Interviewer: Which residue stands out at this site on the phage tail protein?

Designer: A valine in a target loop, which meets both the first and third helices of a 65-residue minibinder. The structures and effects here are all computed, and none is confirmed by experiment.

Interviewer: The target sequence is MPDPIISFIHAIHLAATAVEVPSETNKMDGVTDAPVNYTADSVDIAYLGQDGGWKRSMTTSKSFQIPISGHHMPEDPTHVLLRDAFLNNETVWLLIVKDADAAPGSQGDRFPVKVTSYEEGRTSTDVVTFSATLSGQGAPSAL

The starting binder is SPPMTLEEWHEILAKNALDIAAELRKYPKEKREEAGVKIVKEIAGNYPEKEVRKIVKGIVAIANQ

Modelled complex:
């Protein structure tokens, strides 16, 4: 089996506006996991007196969610922004940089999101953690 | 047609942010925010002042690089 390319941790940034680009000031440190889960919803359709009762379906919408988690850094502006976005029900933009050396438009994705759940916690070893659900607010765009 | 969502409004400005920042660099630093408010409203239309000021400060930060 050939060795796979080791998956690199993508750079994660959190911004209060869509105009911000990835920078040191909006880099979100402490993130250990931020998968993007895409879903397409559909409905079953059948025409009366057609198809002999065989099922058909049609896609109705697309959505995404990003469960984000890691170590809580309470003085980091991006962690403050995340918590405040939950409390104030405000849209924020998650930036996931997959290839910073690529041309603009091919470096990663910008995800407009609302924070629909937010949790701070402590492991059994007293490590402070955070987790949140980021629910998509329209389509992602390219960085 | 329905009014533009906040996210759509932000996306228009994100696509133009570098051009807006370049225009803002023609102004003294202390005037860039007020100039940015006018330019943002011209490009993407009006939005509540809080939101306009927030996105303009982001573009000014780009311009001040």
């Amino acid at each position: 089996m050939p060795d796979p390319i080791i998956s690199f941790i993508h750079a994660i940034h959190l911004a209060a506006t869509a105009v911000e680009v990835p920078s040191e000031t909006n880099k979100m440190d402490g993130v250990t996991d931020a998968p993007v889960n895409y879903t397409a919803d559909s409905v079953d359709i059948a025409y009366l007196g057609q198809d002999g009762g065989w099922k058909r379906s049609m896609t109705t919408s697309k959505s995404f969610q990003i469960p984000i988690s890691g170590h809580h850094m309470p003085e980091d502006p991006t962690h403050v922004l995340l918590r405040d976005a939950f409390l104030n029900n405000e849209t924020v933009w998650l930036l996931i940089v997959k290839d910073a050396d690529a041309a603009p438009g091919s470096q990663g994705d910008r995800f407009p999101v609302k924070v629909t759940s937010y949790e701070e916690g402590r492991t059994s070893t007293d490590v402070v953690t955070f987790s949140a659900t980021l629910s998509g607010q329209g389509a992602p765009s390219a960085l | 047609s329905p009014p533009m969502t906040l996210e759509e409004w932000h996306e228009i400005l994100a696509k133009n942010a570098l051009d807006i920042a370049a225009e803002l660099r023609k102004y003294p630093k202390e005037k860039r925010e007020e100039a940015g408010v006018k330019i943002v409203k011209e490009i993407a239309g009006n939005y509540p002042e809080k939101e306009v000021r927030k996105i303009v400060k982001g573009i000014v930060a780009i311009a001040n690089q």

What happens with valine in place of the binder's Ala17?

Designer: That swap is expected to reduce affinity. Ala17, on the first helix, rests against target Val19, and with valine there is no reliable predicted pose. A branched side chain may crowd the spot.

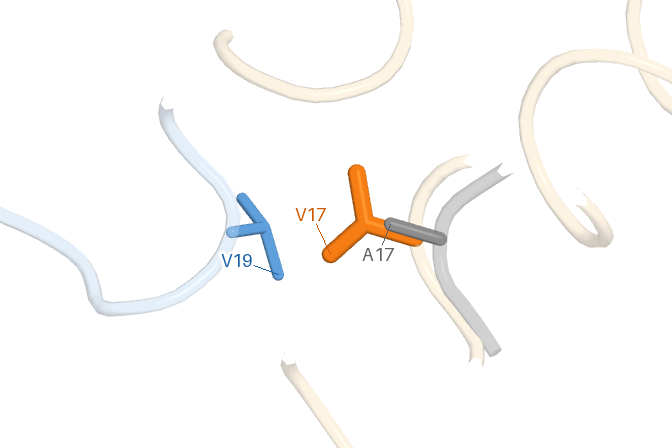
Valine in place of Ala17 beside target Val19, with the old side chain gray, the new one orange and the target blue. Here and below, any dashes link polar atoms that lie close in one sampled model; the text goes by what most predictions agree on, which may be fewer bonds.

Interviewer: And lysine in place of Glu7, with aspartate in place of Glu11?

Designer: The pair is computed to be unfavorable. On the first helix, Glu7 hydrogen-bonds to target Thr91, while Glu11 forms a salt bridge with target Arg110 and a hydrogen bond with Ser141. Docking becomes uncertain, perhaps from reversing one charge or shortening the other's reach.

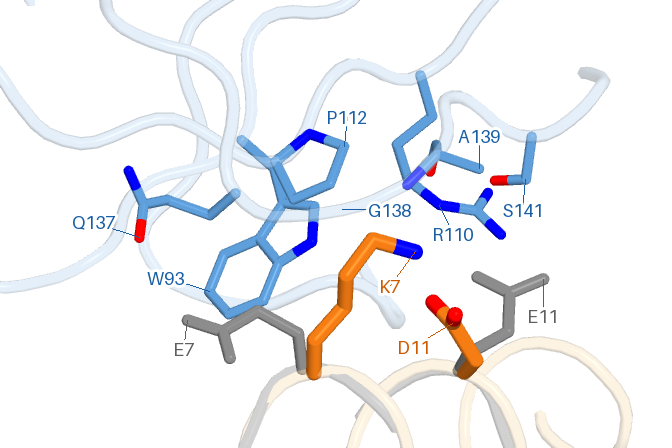
Lysine in place of Glu7 and aspartate in place of Glu11, near target Arg110, Gln137 and Ser141.

Interviewer: Methionine in place of Ile59?

Designer: Affinity is expected to drop. Ile59 meets target Val19 from the third helix, and this design has no dependable placement. Flexible methionine may fit less well among these neighbors.

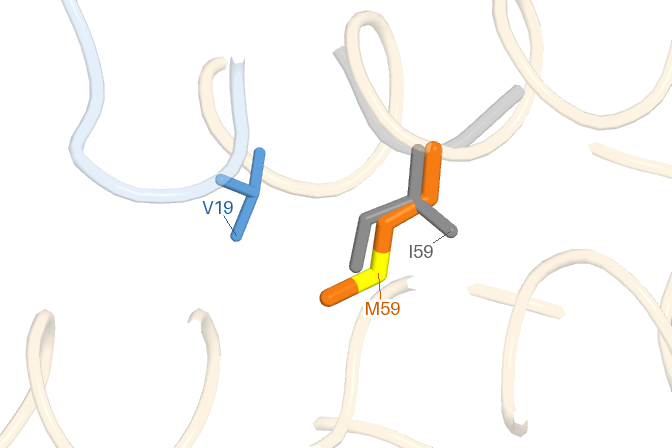
Methionine in place of Ile59, beside target Val19.

Interviewer: What about glutamine in place of Ala17?

Designer: It is computed to be unfavorable. Alanine's contact with target Val19 gives way to an uncertain pose. Both a greasy and a polar replacement fare worse, suggesting limited room.

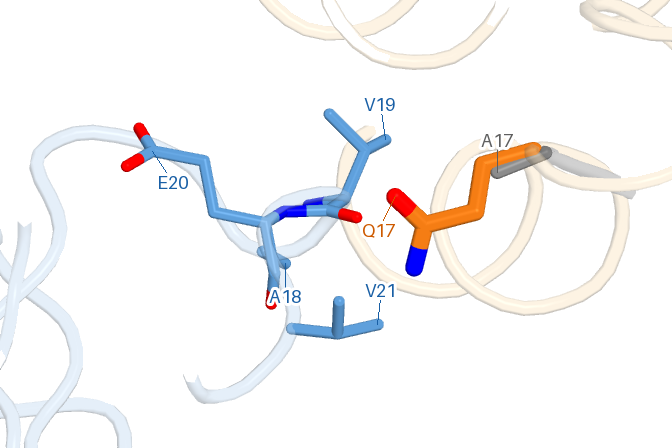
Glutamine in place of Ala17, near target Val19 and Glu20.

Interviewer: Glutamate in place of Lys54, plus leucine in place of Ile59?

Designer: Together they are expected to reduce affinity. Lys54, on the third helix, grazes target Glu90, which could repel a glutamate, and leucine reshapes the side chain facing target Val19. With no trustworthy pose, either could be responsible.

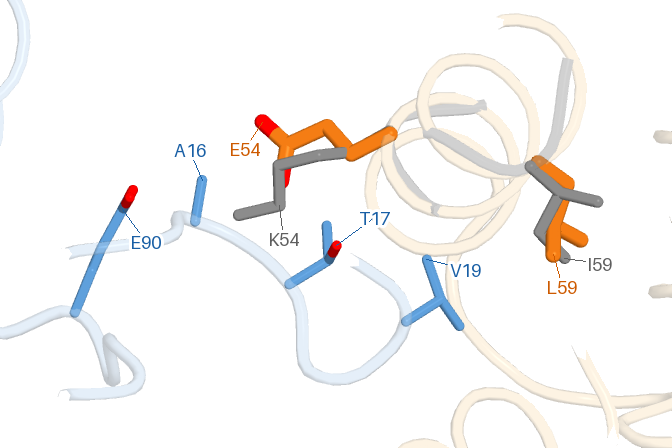
Glutamate in place of Lys54 and leucine in place of Ile59, near target Val19 and Glu90.

Interviewer: Serine in place of His10, with arginine in place of Ala14?

Designer: This design is computed to be unfavorable, and its placement is unclear. On the first helix, His10 lies against target Thr17, Ala18 and Trp93 and hydrogen-bonds to Ala18's backbone, while Ala14 nestles against target Ala18 and Val19. Serine may leave a hollow, and arginine may not fit.

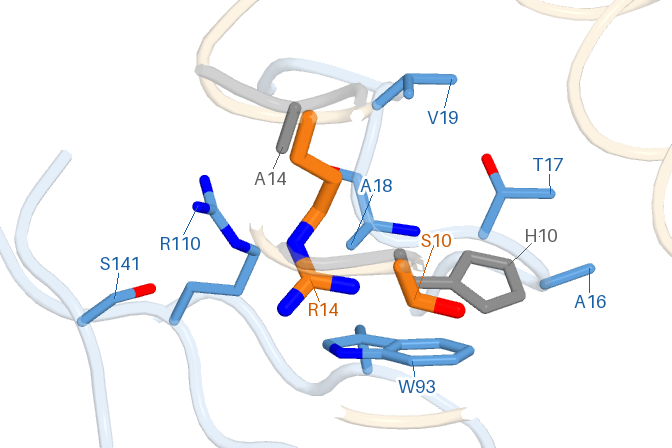
Serine in place of His10 and arginine in place of Ala14, near target Ala18, Val19 and Trp93.

Interviewer: Valine in place of Ile62?

Designer: The swap is computed to be about neutral, so the starting design remains the running best. Either side chain only brushes target Val19 from the third helix, so trimming it probably costs little.

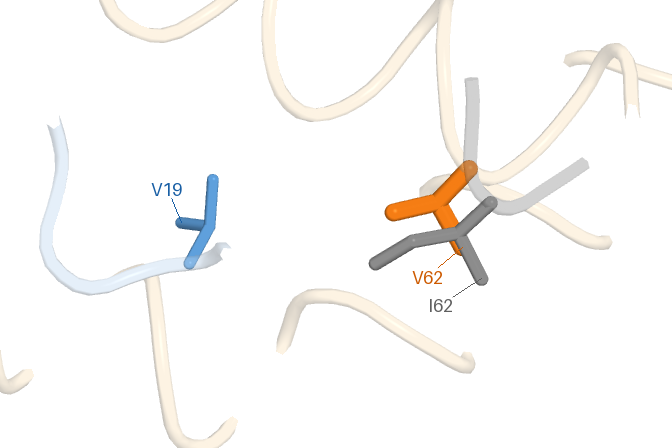
Valine in place of Ile62, beside target Val19.

Interviewer: Glutamate in place of Leu6, and glutamine in place of Glu7?

Designer: Reduced affinity is expected. Leu6, on the first helix, skims target Thr91, and Glu7 leans on target Thr91 and Gln137. The new design docks ambiguously, and the effects of losing a hydrophobic group and moving a charge cannot be separated.

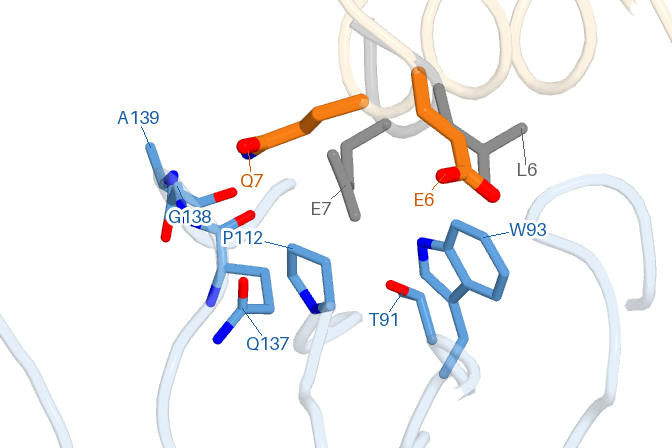
Glutamate in place of Leu6 and glutamine in place of Glu7, near target Thr91 and Gln137.

Interviewer: Valine in place of Leu13, with methionine in place of Ile59?

Designer: That is computed to be strongly favorable, and both swaps enter the running best. Leu13 hardly reaches target Val19 from the first helix, whereas Val13 sits against it, as does Met59. Binder Ile62 now joins them and Lys54 meets target Ala16, although binder Ala17 loses its contact. Since methionine alone fares worse, the smaller valine may give it room, but valine's effect by itself is unknown.

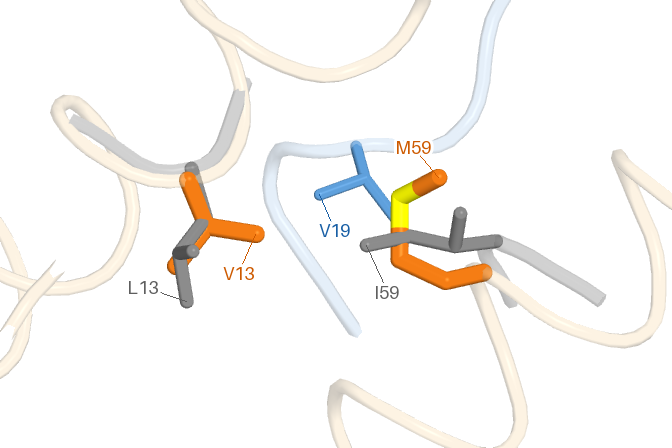
Valine in place of Leu13 and methionine in place of Ile59, around target Val19.

Interviewer: From there, glutamine in place of Leu6?

Designer: It is expected to reduce affinity sharply, leaving no reliable pose. Leucine's faint contact with target Thr91 doesn't explain that; it may instead support the binder's own fold.

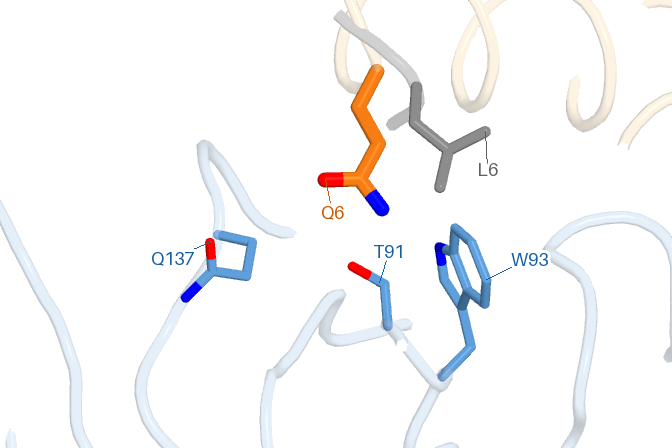
Glutamine in place of Leu6, near target Thr91 and Trp93.

Interviewer: Serine in place of Ile55, with threonine in place of Gly58?

Designer: The combination is computed to be highly unfavorable. On the third helix, Ile55 covers target Thr17 and Val19, and Gly58 just grazes that valine. Docking turns uncertain, possibly because serine removes hydrophobic surface or threonine adds too much bulk.

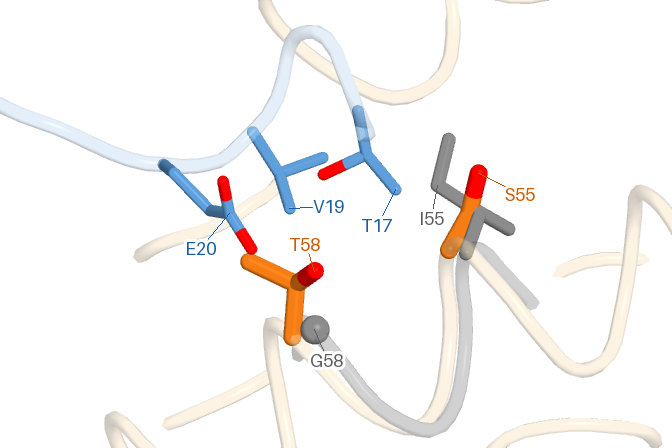
Serine in place of Ile55 and threonine in place of Gly58, near target Thr17 and Val19.

Interviewer: Phenylalanine in place of Ala14, and leucine in place of Lys50?

Designer: A large reduction in affinity is expected, with no settled placement. The ring may clash where alanine fits against target Ala18 and Val19. Leucine also cannot keep the salt bridge from Lys50, on the third helix, to target Glu90.

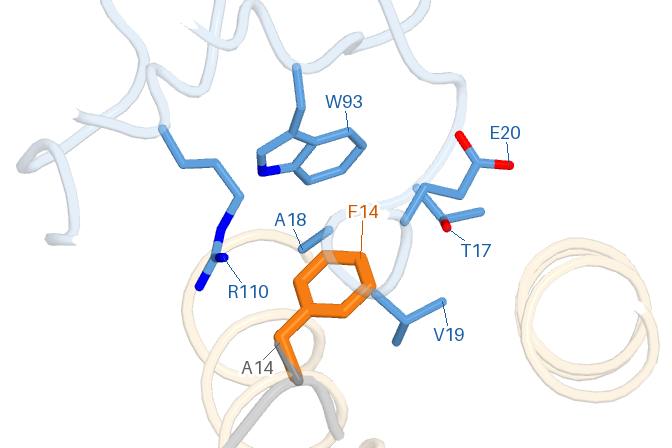
Phenylalanine in place of Ala14, near target Ala18 and Val19.

Interviewer: What does lysine in place of Glu7 do alone?

Designer: It is computed to be very unfavorable. Glu7 hydrogen-bonds to target Thr91 and lies against target Pro112 and Gln137. Lysine reverses the charge and cannot accept that bond, which may explain its doubtful pose.

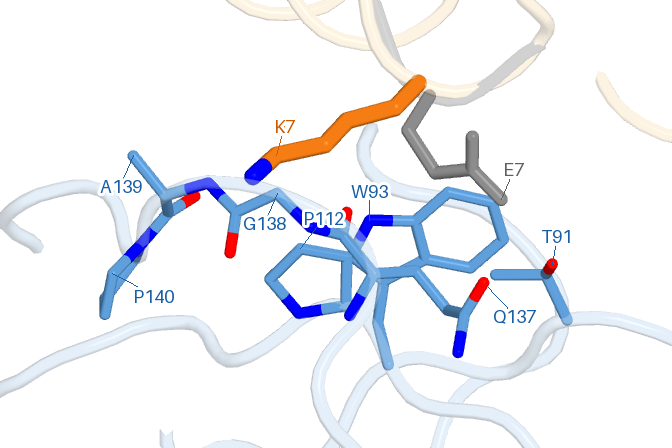
Lysine in place of Glu7, near target Thr91, Pro112 and Gln137.

Interviewer: Valine in place of Ile55, with isoleucine in place of Met59?

Designer: Affinity is expected to fall steeply. Both positions keep their target partners, but binder Lys54 loses its packing with target Ala16, and binder Ile62 with target Val19. The shorter side chains may shift how the third helix sits, though neither can be singled out.

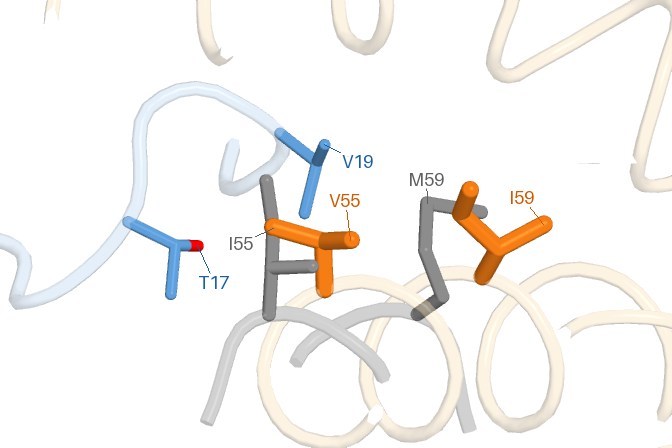
Valine in place of Ile55 and isoleucine in place of Met59, near target Thr17 and Val19.

Interviewer: Alanine in place of Gly58?

Designer: This swap is expected to enhance affinity and joins the running best. Glycine scarcely meets target Val19, while alanine's methyl group rests on target Thr17. It probably fills a small gap and may also steady the helix.

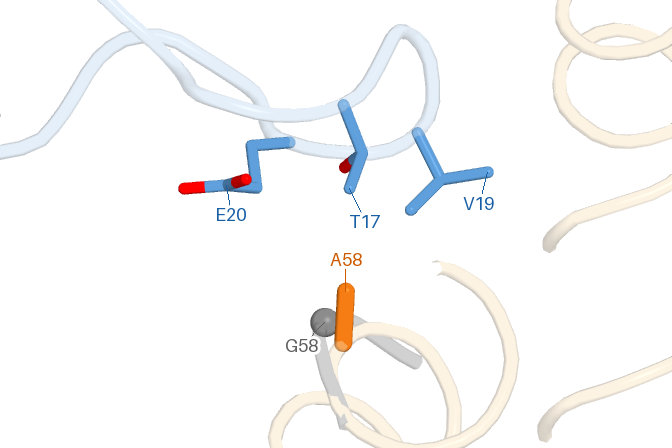
Alanine in place of Gly58, near target Thr17 and Val19.

Interviewer: Glutamine in place of Glu11?

Designer: It is computed to be unfavorable. The salt bridge to target Arg110 and hydrogen bond to target Ser141 fade to glancing contacts, and binder Lys54 shifts from target Ala16 to Thr17. Glutamine is about glutamate's size, so charge appears to matter.

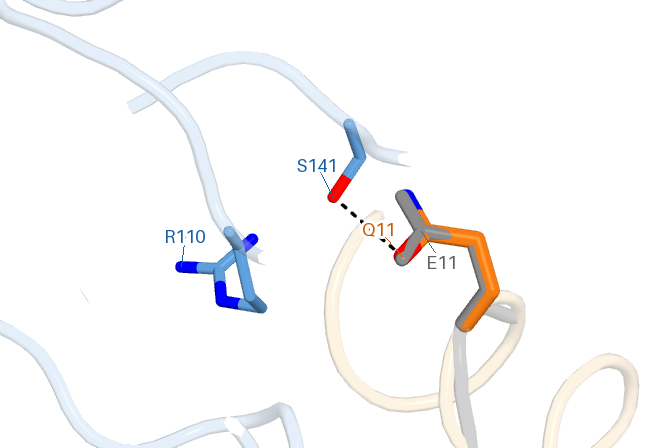
Glutamine in place of Glu11, near target Arg110 and Ser141.

Interviewer: Serine in place of His10, with alanine in place of Ile55?

Designer: They are expected to reduce affinity greatly. Both original side chains press on the target loop around Thr17, and histidine also reaches target Trp93. The smaller pair yields no convincing pose, plausibly through lost packing at either position.

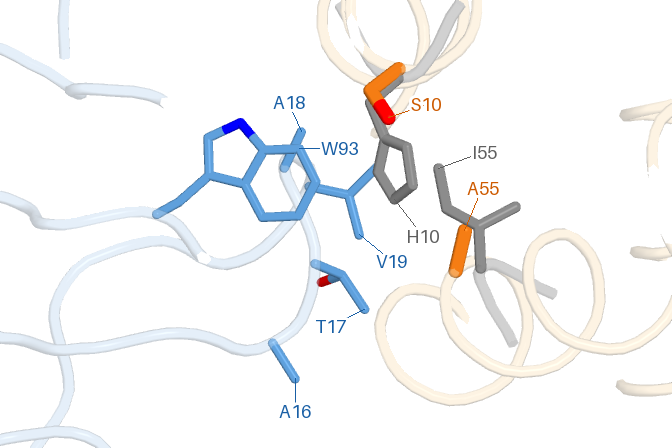
Serine in place of His10 and alanine in place of Ile55, near target Thr17, Val19 and Trp93.

Interviewer: Threonine in place of Val13, and proline in place of Lys54?

Designer: This design is computed to be far less favorable, with unresolved docking. Threonine brings a hydroxyl to the hydrophobic contact with target Val19. Proline may distort the helix, and it removes a lysine that by now both touches target Ala16 and forms a salt bridge with target Glu90.

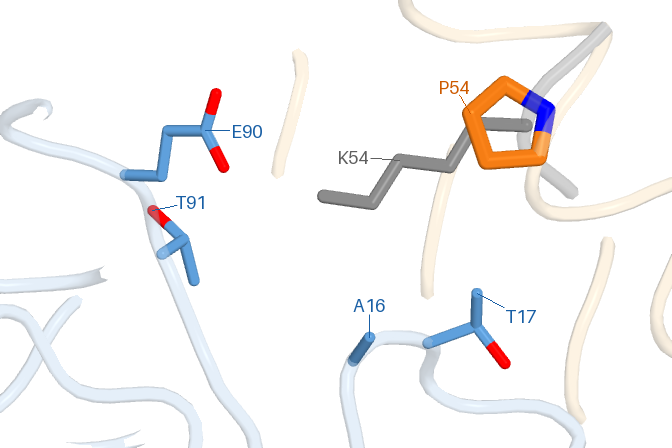
Proline in place of Lys54, near target Ala16 and Glu90.

Interviewer: Which design is best overall?

Designer: The one with valine in place of Leu13, alanine in place of Gly58 and methionine in place of Ile59. It is computed to be far more favorable than the start, with a confidently predicted interface. Its sequence is SPPMTLEEWHEIVAKNALDIAAELRKYPKEKREEAGVKIVKEIAGNYPEKEVRKIVKAMVAIANQ

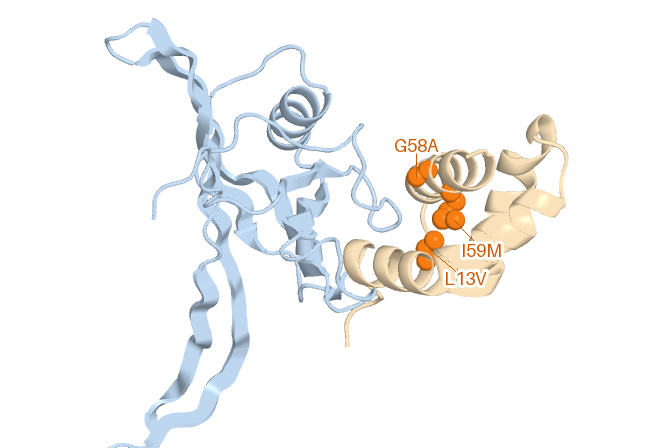
The final complex, with the target pale blue, the binder pale orange and side chains that differ from the start as orange spheres.

Interviewer: So what does this target want from a binder?

Designer: The predictions favor a hydrophobic cup around target Val19, made of binder Val13, Ala14, Ile55, Met59 and Ile62, with Ala58 against target Thr17. Methionine at 59 is favored only alongside Val13. Binder His10 supplies a ring between the target's loop and Trp93, plus a backbone hydrogen bond.

Around that core, they favor glutamates at binder positions 7 and 11, facing target Thr91 and Arg110, and lysines at 50 and 54, facing target Glu90. They argue against enlarging binder Ala17, making Leu6 polar, or giving up either glutamate. Less certainly, since those swaps come in pairs, they also discourage bulk at 14, smaller side chains at 10 and 55, and replacing either lysine.